# A nanobody on the acidic face of an ATP-cone domain

The binder covers a mostly helical surface of the target, rich in glutamate and aspartate, with a few hydrophobic side chains among the charges. The target is the ATP-cone domain of 2-phosphoglycerate kinase from Methanopyrus kandleri, and the binder is a 126-residue nanobody. All structures and outcomes here are computed, not measured.

Target: RRIRVKSRHYEMPFSRGVLARSLTAIGVEPHKAYEIALKIKEELQDEGIEEISTDELADIIRTKLEEIDETLAERYELWRRIKKREE

Starting binder: AVQLQASGGGFVQPGGSLRLSCAASKNLFIRAAMGWFRQAPGKEREFVSAISSDGDDTYYADSVKGRFTISRDNSKNTVYLQMNSLRAEDTATYYCARVKLPKSRILGLERAYMVWGQGTQVTVSS

Structure prediction before any mutation:
């Protein structure tokens, strides 16, 4: 089953590697980053979700980071705003 | 960690009303669909009601339709459950929860939710 990630500018397949690299960029340990990415993929597959926006995905990521460390969630939100401006 | 706090429970006579509130314990990142569940002694937790992140869509278990109303005030990061025409069968501990996924298709199932609060007891009795 393929999950598509969409923004206003493009669409791409969901990639655990891409997601994990975003998490390591804000200081998440690599093993944990891949665990989070896998868990998100599994949750989307469990509900049969085949398409998700970049904003929706970011909300999922932020929520998972809040469970771990609110500081990580804040860093992720800042990083995301910067990336959106560069686009 | 984020925890949700349900409050507003109490003792009430049949036909009475209560309003429950659900608030986050310590952050500003609650922007998700929210649900209410309840558990009576000796029973499994069951779905009561859910509301979308913007409040535009509401959902109810058949047993509470027409009597309970879910709402939210996003400026206060609070979700409410107005319970009218209460019956003895509504006696339970009521829990609120935040959904795992935006646009979940399974809002009536516990596995859709990831953050749970301590419950608030509602007792309906003569």
């Amino acid at each position: 089953r393929r999950i598509r990630v969409k923004s206003r500018h493009y669409e791409m397949p969901f990639s655990r590697g891409v997601l994990a690299r975003s998490l390591t960029a804000i200081g998440v340990e690599p093993h944990k980053a891949y665990e989070i990415a896998l868990k998100i993929k599994e949750e989307l597959q469990d509900e049969g979700i085949e398409e998700i926006s970049t904003d929706e995905l970011a909300d999922i990521i932020r929520t998972k980071l809040e469970e771990i460390d609110e500081t990580l969630a804040e860093r992720y939100e800042l990083w995301r705003r910067i990336k959106k401006r560069e686009e | 960690a984020v925890q949700l706090q349900a409050s507003g429970g109490g003792f009430v006579q049949p036909g009475g009303s209560l309003r429950l509130s659900c608030a986050a314990s310590k952050n500003l990142f609650i922007r998700a669909a929210m649900g209410w569940f309840r558990q009576a002694p000796g029973k499994e937790r069951e779905f009561v009601s859910a509301i979308s992140s913007d409040g535009d869509d509401t959902y109810y278990a058949d047993s509470v339709k027409g009597r309970f109303t879910i709402s939210r005030d996003n400026s206060k990061n609070t979700v409410y459950l107005q319970m009218n025409s209460l019956r003895a069968e509504d006696t339970a501990t009521y829990y609120c929860a935040r959904v795992k996924l935006p646009k979940s298709r399974i809002l009536g199932l516990e596995r859709a939710y990831m953050v749970w609060g301590q419950g608030t007891q509602v007792t309906v009795s003569s």

Numbering runs sequentially along each chain and follows no antibody scheme. Each round makes replacements in the current lead, the best binder so far.

## CDR1 and the base of CDR3

Round 1. Binder Phe29 has no steady contact, while Met114 rests against target Thr63 and Glu67. Is F29W/M114Y beneficial, detrimental or neutral?

Result: Predicted to be about neutral, so the starting design stays. The variant's placement is uncertain, leaving no contacts to explain this.

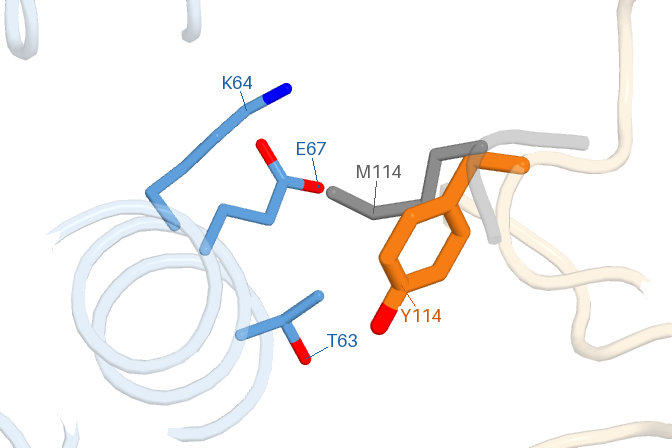
M114Y is shown near target Thr63, Lys64 and Glu67, with the old side chain gray, the new one orange and target residues blue. Only one of the repeated predictions is pictured each time, with dashes for its possible hydrogen bonds; the text follows the consensus of the predictions, so the two can differ.

Round 2. Binder Ile30 has no steady partner, and Met114 still meets target Thr63 and Glu67. What happens to affinity with I30S/M114R?

Result: Predicted affinity rises, and both replacements carry forward. Arg114 forms salt bridges with target Glu43 and Glu67 despite the nearby positive Lys64. Binder Pro102 gains contact with target Asp59, while Ser30 stays unengaged. Charge pairing is the likely reason, though neither replacement is tested alone.

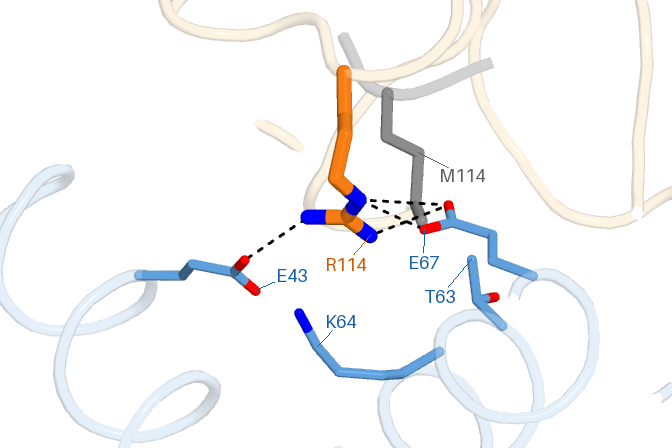
M114R is shown with target Glu43, Thr63, Lys64 and Glu67.

Round 3. Binder Phe29 now leans on target Arg62 and makes a backbone hydrogen bond to Glu66. Arg31 grazes target Asp59, and Arg114 holds its salt bridges. Is F29T/R31S/R114W worth pursuing?

Result: No, it is predicted to bind far worse and is dropped. No reliable pose emerges, but removing two arginines plausibly weakens attraction to this acidic face.

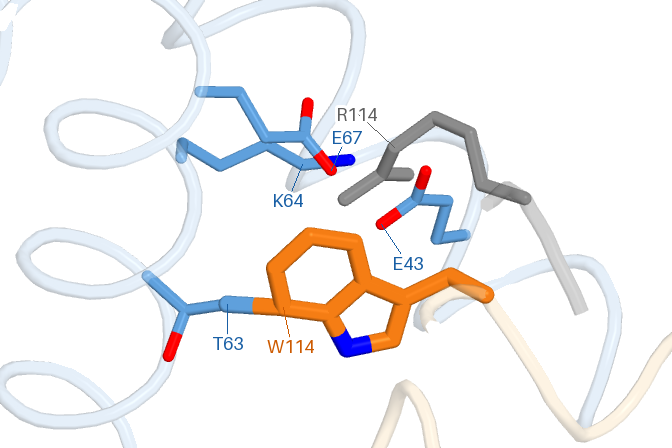
R114W is shown with target Glu43, Thr63, Lys64 and Glu67.

Round 4. Binder Arg31 only brushes target Asp59, whereas Arg98 forms a salt bridge with target Glu66. Is R31Y/R98S an upgrade over the current lead?

Result: No, it is a large predicted downgrade. The variant cannot be placed with confidence, though serine would forfeit the charge pair with Glu66.

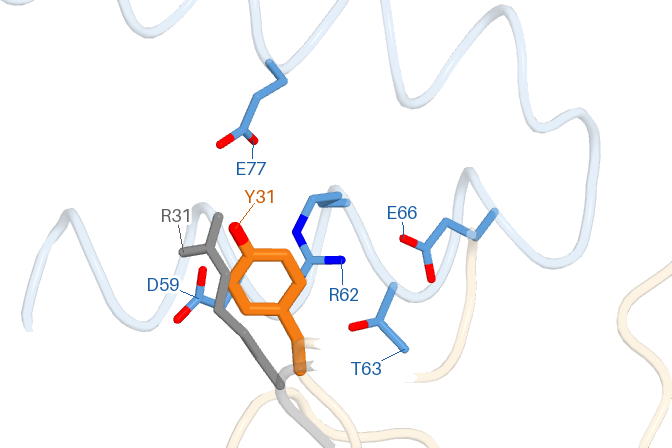
R31Y is overlaid on the earlier pose near target Asp59, Arg62, Thr63 and Glu66.

## CDR3 along the target's helices

Round 5. Binder Leu101 nestles among target Glu43, Leu44, Glu47 and Ile60. Pro102 lies against target Asp59 and Ile60, and Leu28 skims target Arg62 and Glu66. Is L28Y/L101V/P102T an improvement or a regression?

Result: A large predicted regression, with no dependable pose. Valine may be too short to fill leucine's place, and losing proline may loosen the loop.

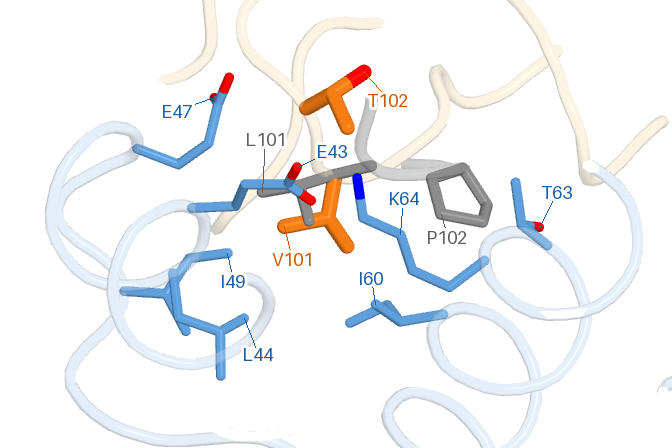
L101V/P102T is shown with target Glu43, Leu44, Glu47 and Ile60.

Round 6. Binder Lys100 lightly touches target Glu43 and Thr63, and Ser104 hydrogen-bonds to target Glu47. How does binding shift, if at all, with K100N/S104K?

Result: Predicted binding shifts sharply downward, and the pose is unresolved. Net charge is unchanged, so the location of the charge, or serine's short hydrogen bond, may matter.

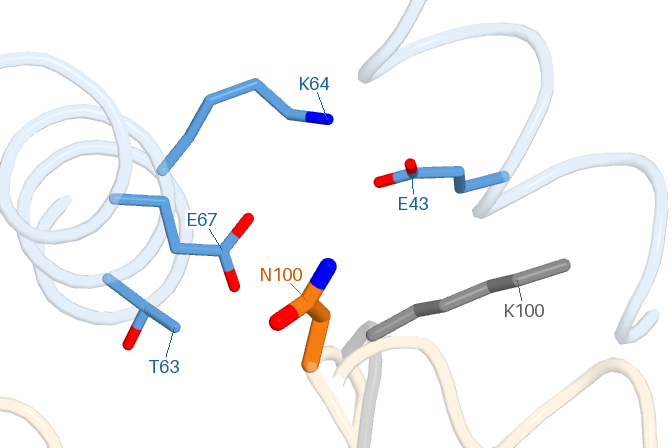
K100N is overlaid on the earlier pose near target Glu43, Thr63, Lys64 and Glu67.

Round 7. Binder Arg31 grazes target Asp59, Ser104 bonds to target Glu47, and Arg114 pairs with target Glu43 and Glu67. Is R31W/S104G/R114K beneficial, detrimental or neutral?

Result: Strongly detrimental in the prediction, with no trustworthy pose. Glycine lacks serine's hydroxyl, and lysine may not span the glutamates as arginine does, but tryptophan's bulk could also contribute.

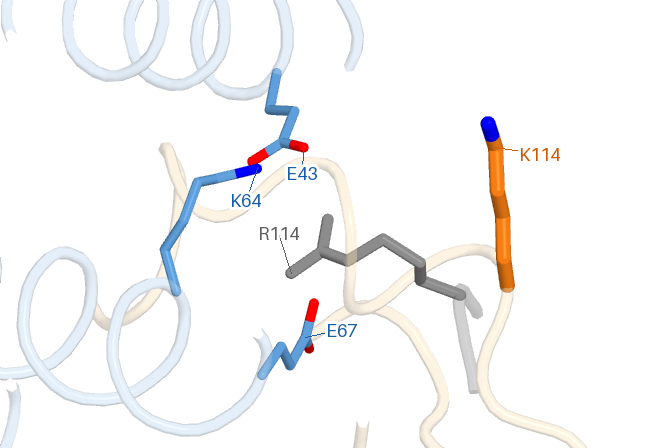
R114K is overlaid on the earlier pose near target Glu43, Lys64 and Glu67.

Round 8. Binder Leu28 skims target Arg62 and Glu66, while Leu101 sits against target Leu44, Ile60 and the adjoining glutamates. What happens to affinity with L28T/L101F?

Result: Computed affinity falls steeply. The new contacts are unknown, but a rigid aromatic ring may fit poorly where leucine sits.

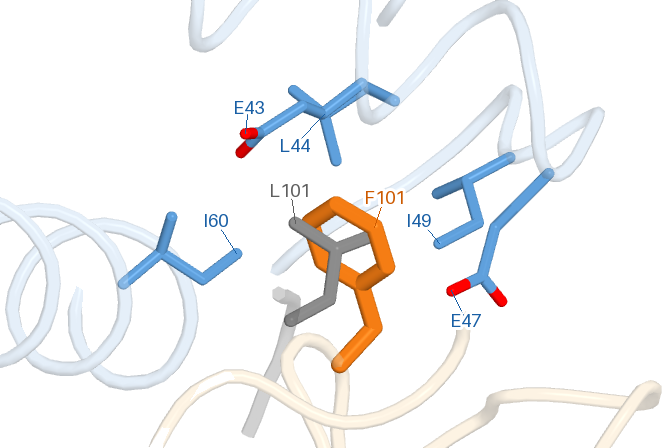
L101F is shown with target Glu43, Leu44, Glu47, Ile49 and Ile60.

Round 9. Binder Pro102 rests on target Asp59 and Ile60, and Ile106 on target Glu47. Is P102K/I106R worth pursuing?

Result: No, it is expected to bind far worse and has no clear pose. Extra positive charge apparently cannot make up for altered packing or loop shape.

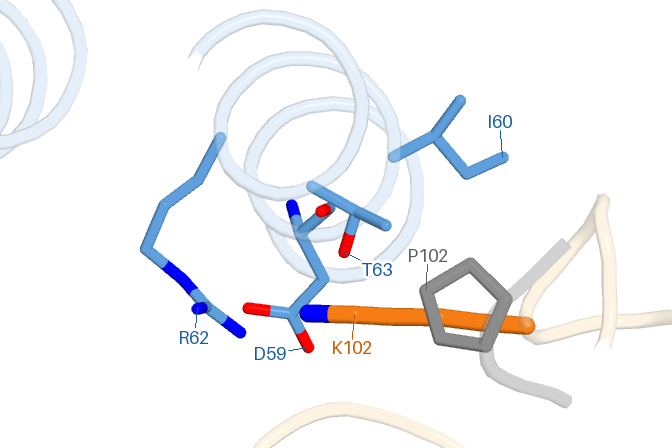
P102K is overlaid on the earlier pose near target Asp59, Ile60, Arg62 and Thr63.

Round 10. Binder Phe29 contacts target Arg62 and Glu66. Arg105 lies against target Ile49 and makes a backbone hydrogen bond to Glu47. Is F29Y/R105L an upgrade?

Result: No, it is a large predicted downgrade. With no settled pose, contacts cannot explain it, though lost positive charge is a candidate.

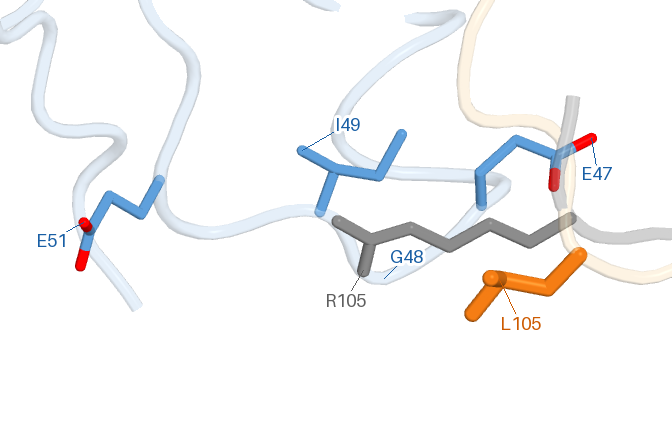
R105L is shown with target Glu47, Gly48, Ile49 and Glu51.

Round 11. Binder Leu101 covers target Leu44 and Ile60, Arg105 meets target Glu47 and Ile49, and Val115 touches target Glu67. Is L101I/R105K/V115I an improvement or a regression?

Result: A large regression in modelled binding, without a reliable pose. Each replacement keeps its chemical class, which suggests that exact shape matters at one or more of these positions.

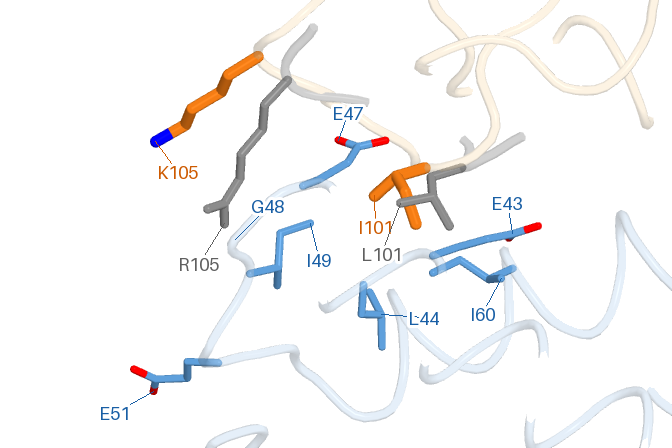
L101I/R105K is shown with target Leu44, Glu47, Ile49 and Ile60.

Round 12. Binder Pro102 touches target Asp59 and Ile60, Arg105 meets target Glu47 and Ile49, and Arg114 bridges target Glu43 and Glu67. How does binding shift with P102N/R105H/R114H?

Result: It shifts far downward in the prediction, so the round 2 design remains the current lead. The pose is uncertain, but histidine, shorter and mostly uncharged, probably substitutes poorly for arginine.

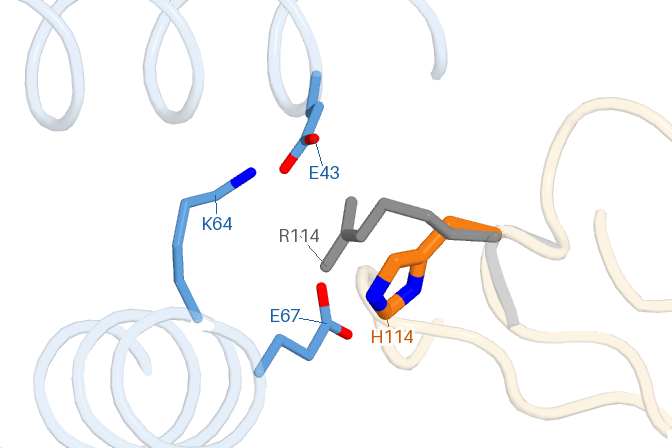
R114H is overlaid on the earlier pose near target Glu43, Lys64 and Glu67.

## The CDR1 edge and its CDR3 neighbours

Round 13. Binder Leu28 just reaches target Arg62 and Glu66, and Ile106 rests on target Glu47. Is L28E/I106L beneficial, detrimental or neutral?

Result: Predicted to be detrimental, and not kept. Leu106 preserves the Glu47 contact, but Glu28 finds no steady partner and binder Pro102 loses target Asp59. Repulsion between Glu28 and the acidic surface is a plausible cause.

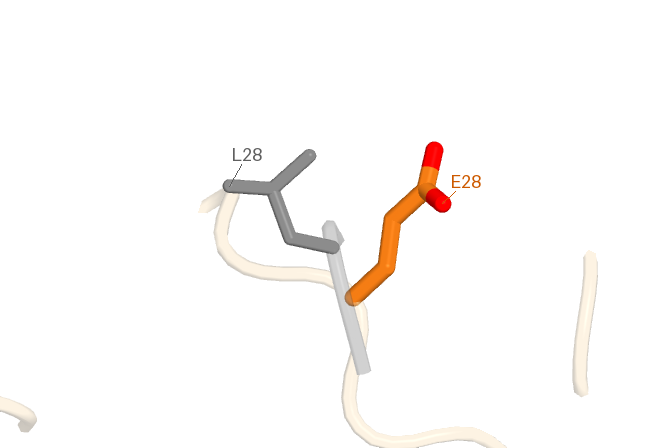
L28E is shown with the old binder overlaid on the new pose and no target residue near enough to draw.

Round 14. Binder Leu28 still skims target Arg62 and Glu66, while Val99 in CDR3 has no steady contact. What happens to affinity with L28T/V99P?

Result: Predicted affinity rises, and this becomes the current lead. Thr28 hydrogen-bonds to target Glu66, which suits a small polar residue. Pro99 has no steady partner but may stiffen CDR3. Since L28T also appears in round 8, L101F looks the likelier cause of that loss.

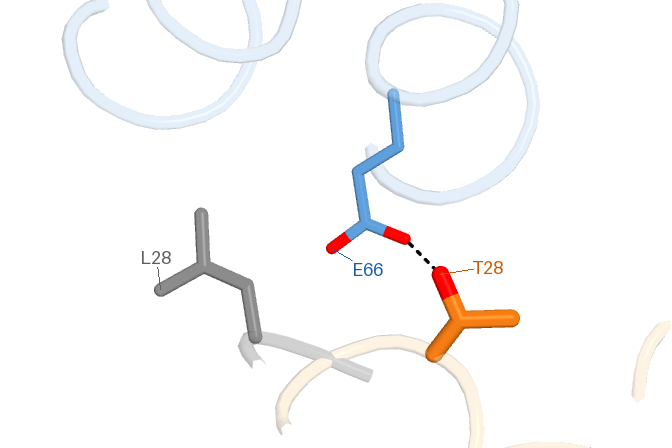
L28T is shown near target Glu66, with the old binder overlaid on the new pose.

Round 15. In the current lead, Arg31 and Ala32 lack steady contacts, and Ile106 lies against target Glu47. Is R31I/A32N/I106L worth pursuing?

Result: Yes, it is predicted to bind better, and all three replacements carry forward. Ile31 settles against target Asp59, Asn32 hydrogen-bonds to target Thr63, and Leu106 keeps the Glu47 contact. Binder Val2, Ser25 and Asn27 gain contacts with target Glu67, Glu66 and Arg62, respectively. Closer seating of CDR1 probably helps, though no single replacement can claim the gain.

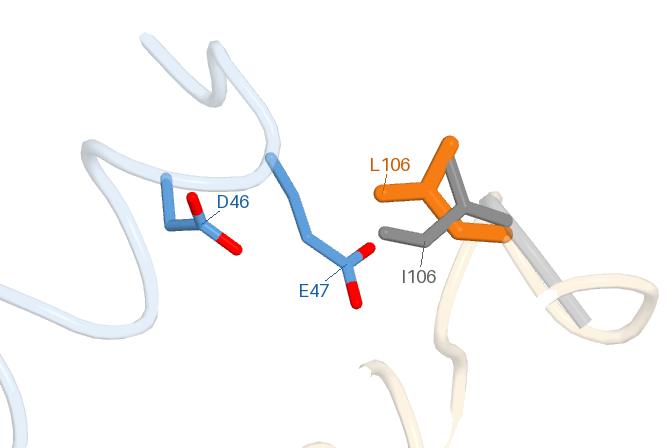
I106L is shown with target Asp46 and Glu47.

Round 16. Binder Asn27 hydrogen-bonds to target Arg62 and Glu66, Ile31 rests on target Asp59, and Leu106 on target Glu47. Is N27F/I31N/L106R an upgrade?

Result: No, it is a large predicted downgrade. Phe27 touches Glu66 without the hydrogen bonds, and Asn31 only grazes Asp59 and Arg62. Binder Ser25 loses its bond to Glu66, and Thr28 its contact with Arg62. Arg106 bonds to the backbone of target Asp46 and Glu47, but the loosening around CDR1 seems to outweigh the gains in CDR3.

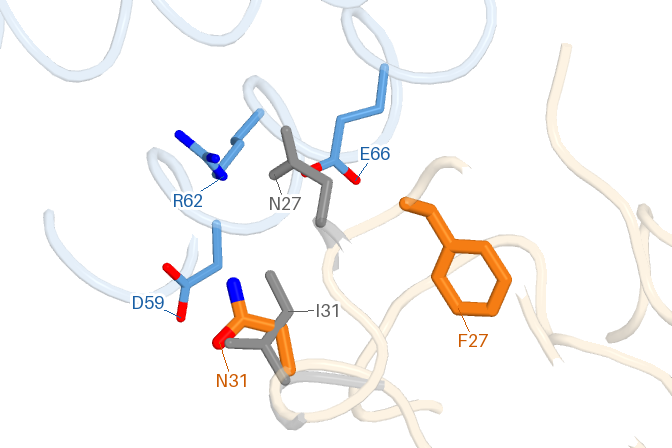
N27F/I31N is shown near target Asp59, Arg62 and Glu66, with the old binder overlaid on the new pose.

Round 17. Binder Ile31 touches target Asp59, and Arg114 pairs with target Glu43 and Glu67. Is I31T/R114S an improvement or a regression?

Result: A predicted regression. Thr31 keeps the Asp59 contact, Ser114 hydrogen-bonds to Glu67, and binder Lys100 gains a backbone hydrogen bond to target Lys64. These probably fail to repay the lost salt bridges.

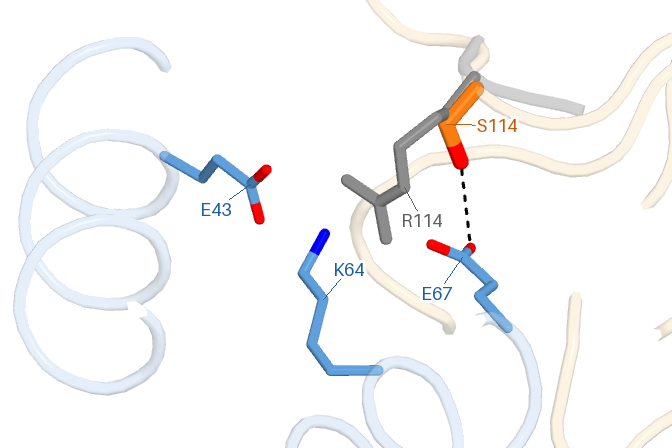
R114S is shown with target Glu43, Lys64 and Glu67.

Round 18. Binder Pro102 lies on target Asp59 and Ile60, and Arg114 bridges target Glu43 and Glu67. How does binding shift with P102I/R114F?

Result: Computed binding shifts far downward, with no dependable pose. Losing proline's rigidity, arginine's charge or both may be responsible.

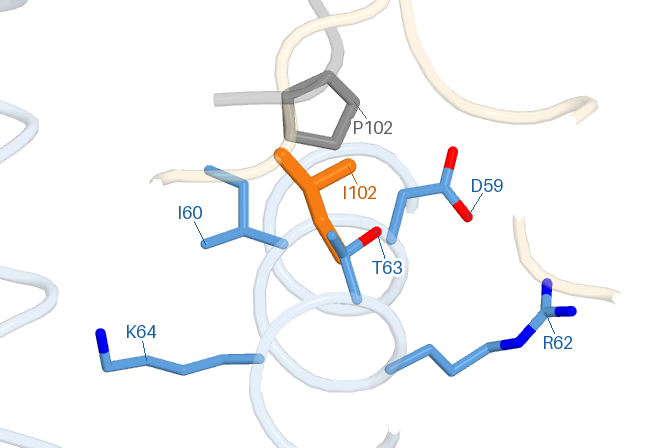
P102I is overlaid on the earlier pose near target Asp59, Ile60 and Thr63.

## The whole interface

The best design is the round 15 variant, carrying L28T/I30S/R31I/A32N/V99P/I106L/M114R. It is predicted to bind far better than the start, and its interface is modelled with confidence.

Final binder: AVQLQASGGGFVQPGGSLRLSCAASKNTFSINAMGWFRQAPGKEREFVSAISSDGDDTYYADSVKGRFTISRDNSKNTVYLQMNSLRAEDTATYYCARPKLPKSRLLGLERAYRVWGQGTQVTVSS

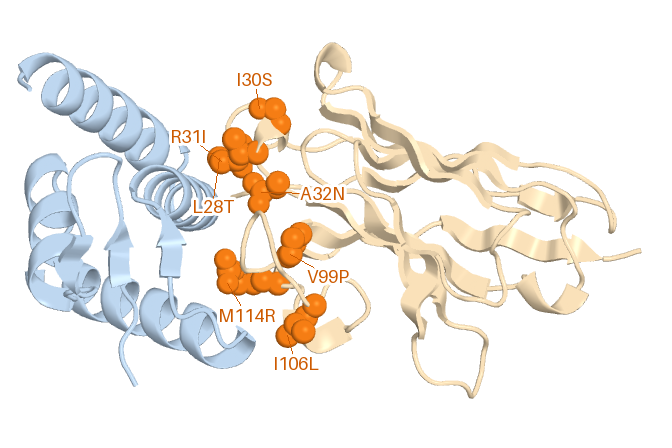
The final complex shows the target in pale blue and the binder in pale orange, with side chains that differ from the start as orange spheres.

Because replacements always come in groups, preferences at single positions are inferences. The predictions favor binder arginines placed where they reach target carboxylates: Arg114 at Glu43 and Glu67, Arg98 at Glu66 and Glu67, and Arg111 at Asp46. In the middle of CDR3 they favor Leu101 against target Leu44 and Ile60, a rigid Pro102 beside it, and Ser104, Arg105 and an aliphatic residue at 106 around target Glu47.

In CDR1 they favor compact hydrogen-bonding residues, Asn27, Thr28 and Asn32, along target Arg62, Thr63 and Glu66, with Ile31 against target Asp59. They argue against reshaping binder Leu101 or Pro102, giving up Arg114, or putting an acid at 28 or an aromatic ring at 27. Even on this acidic face, they do not reward positive charge added at the cost of packing or hydrogen bonds.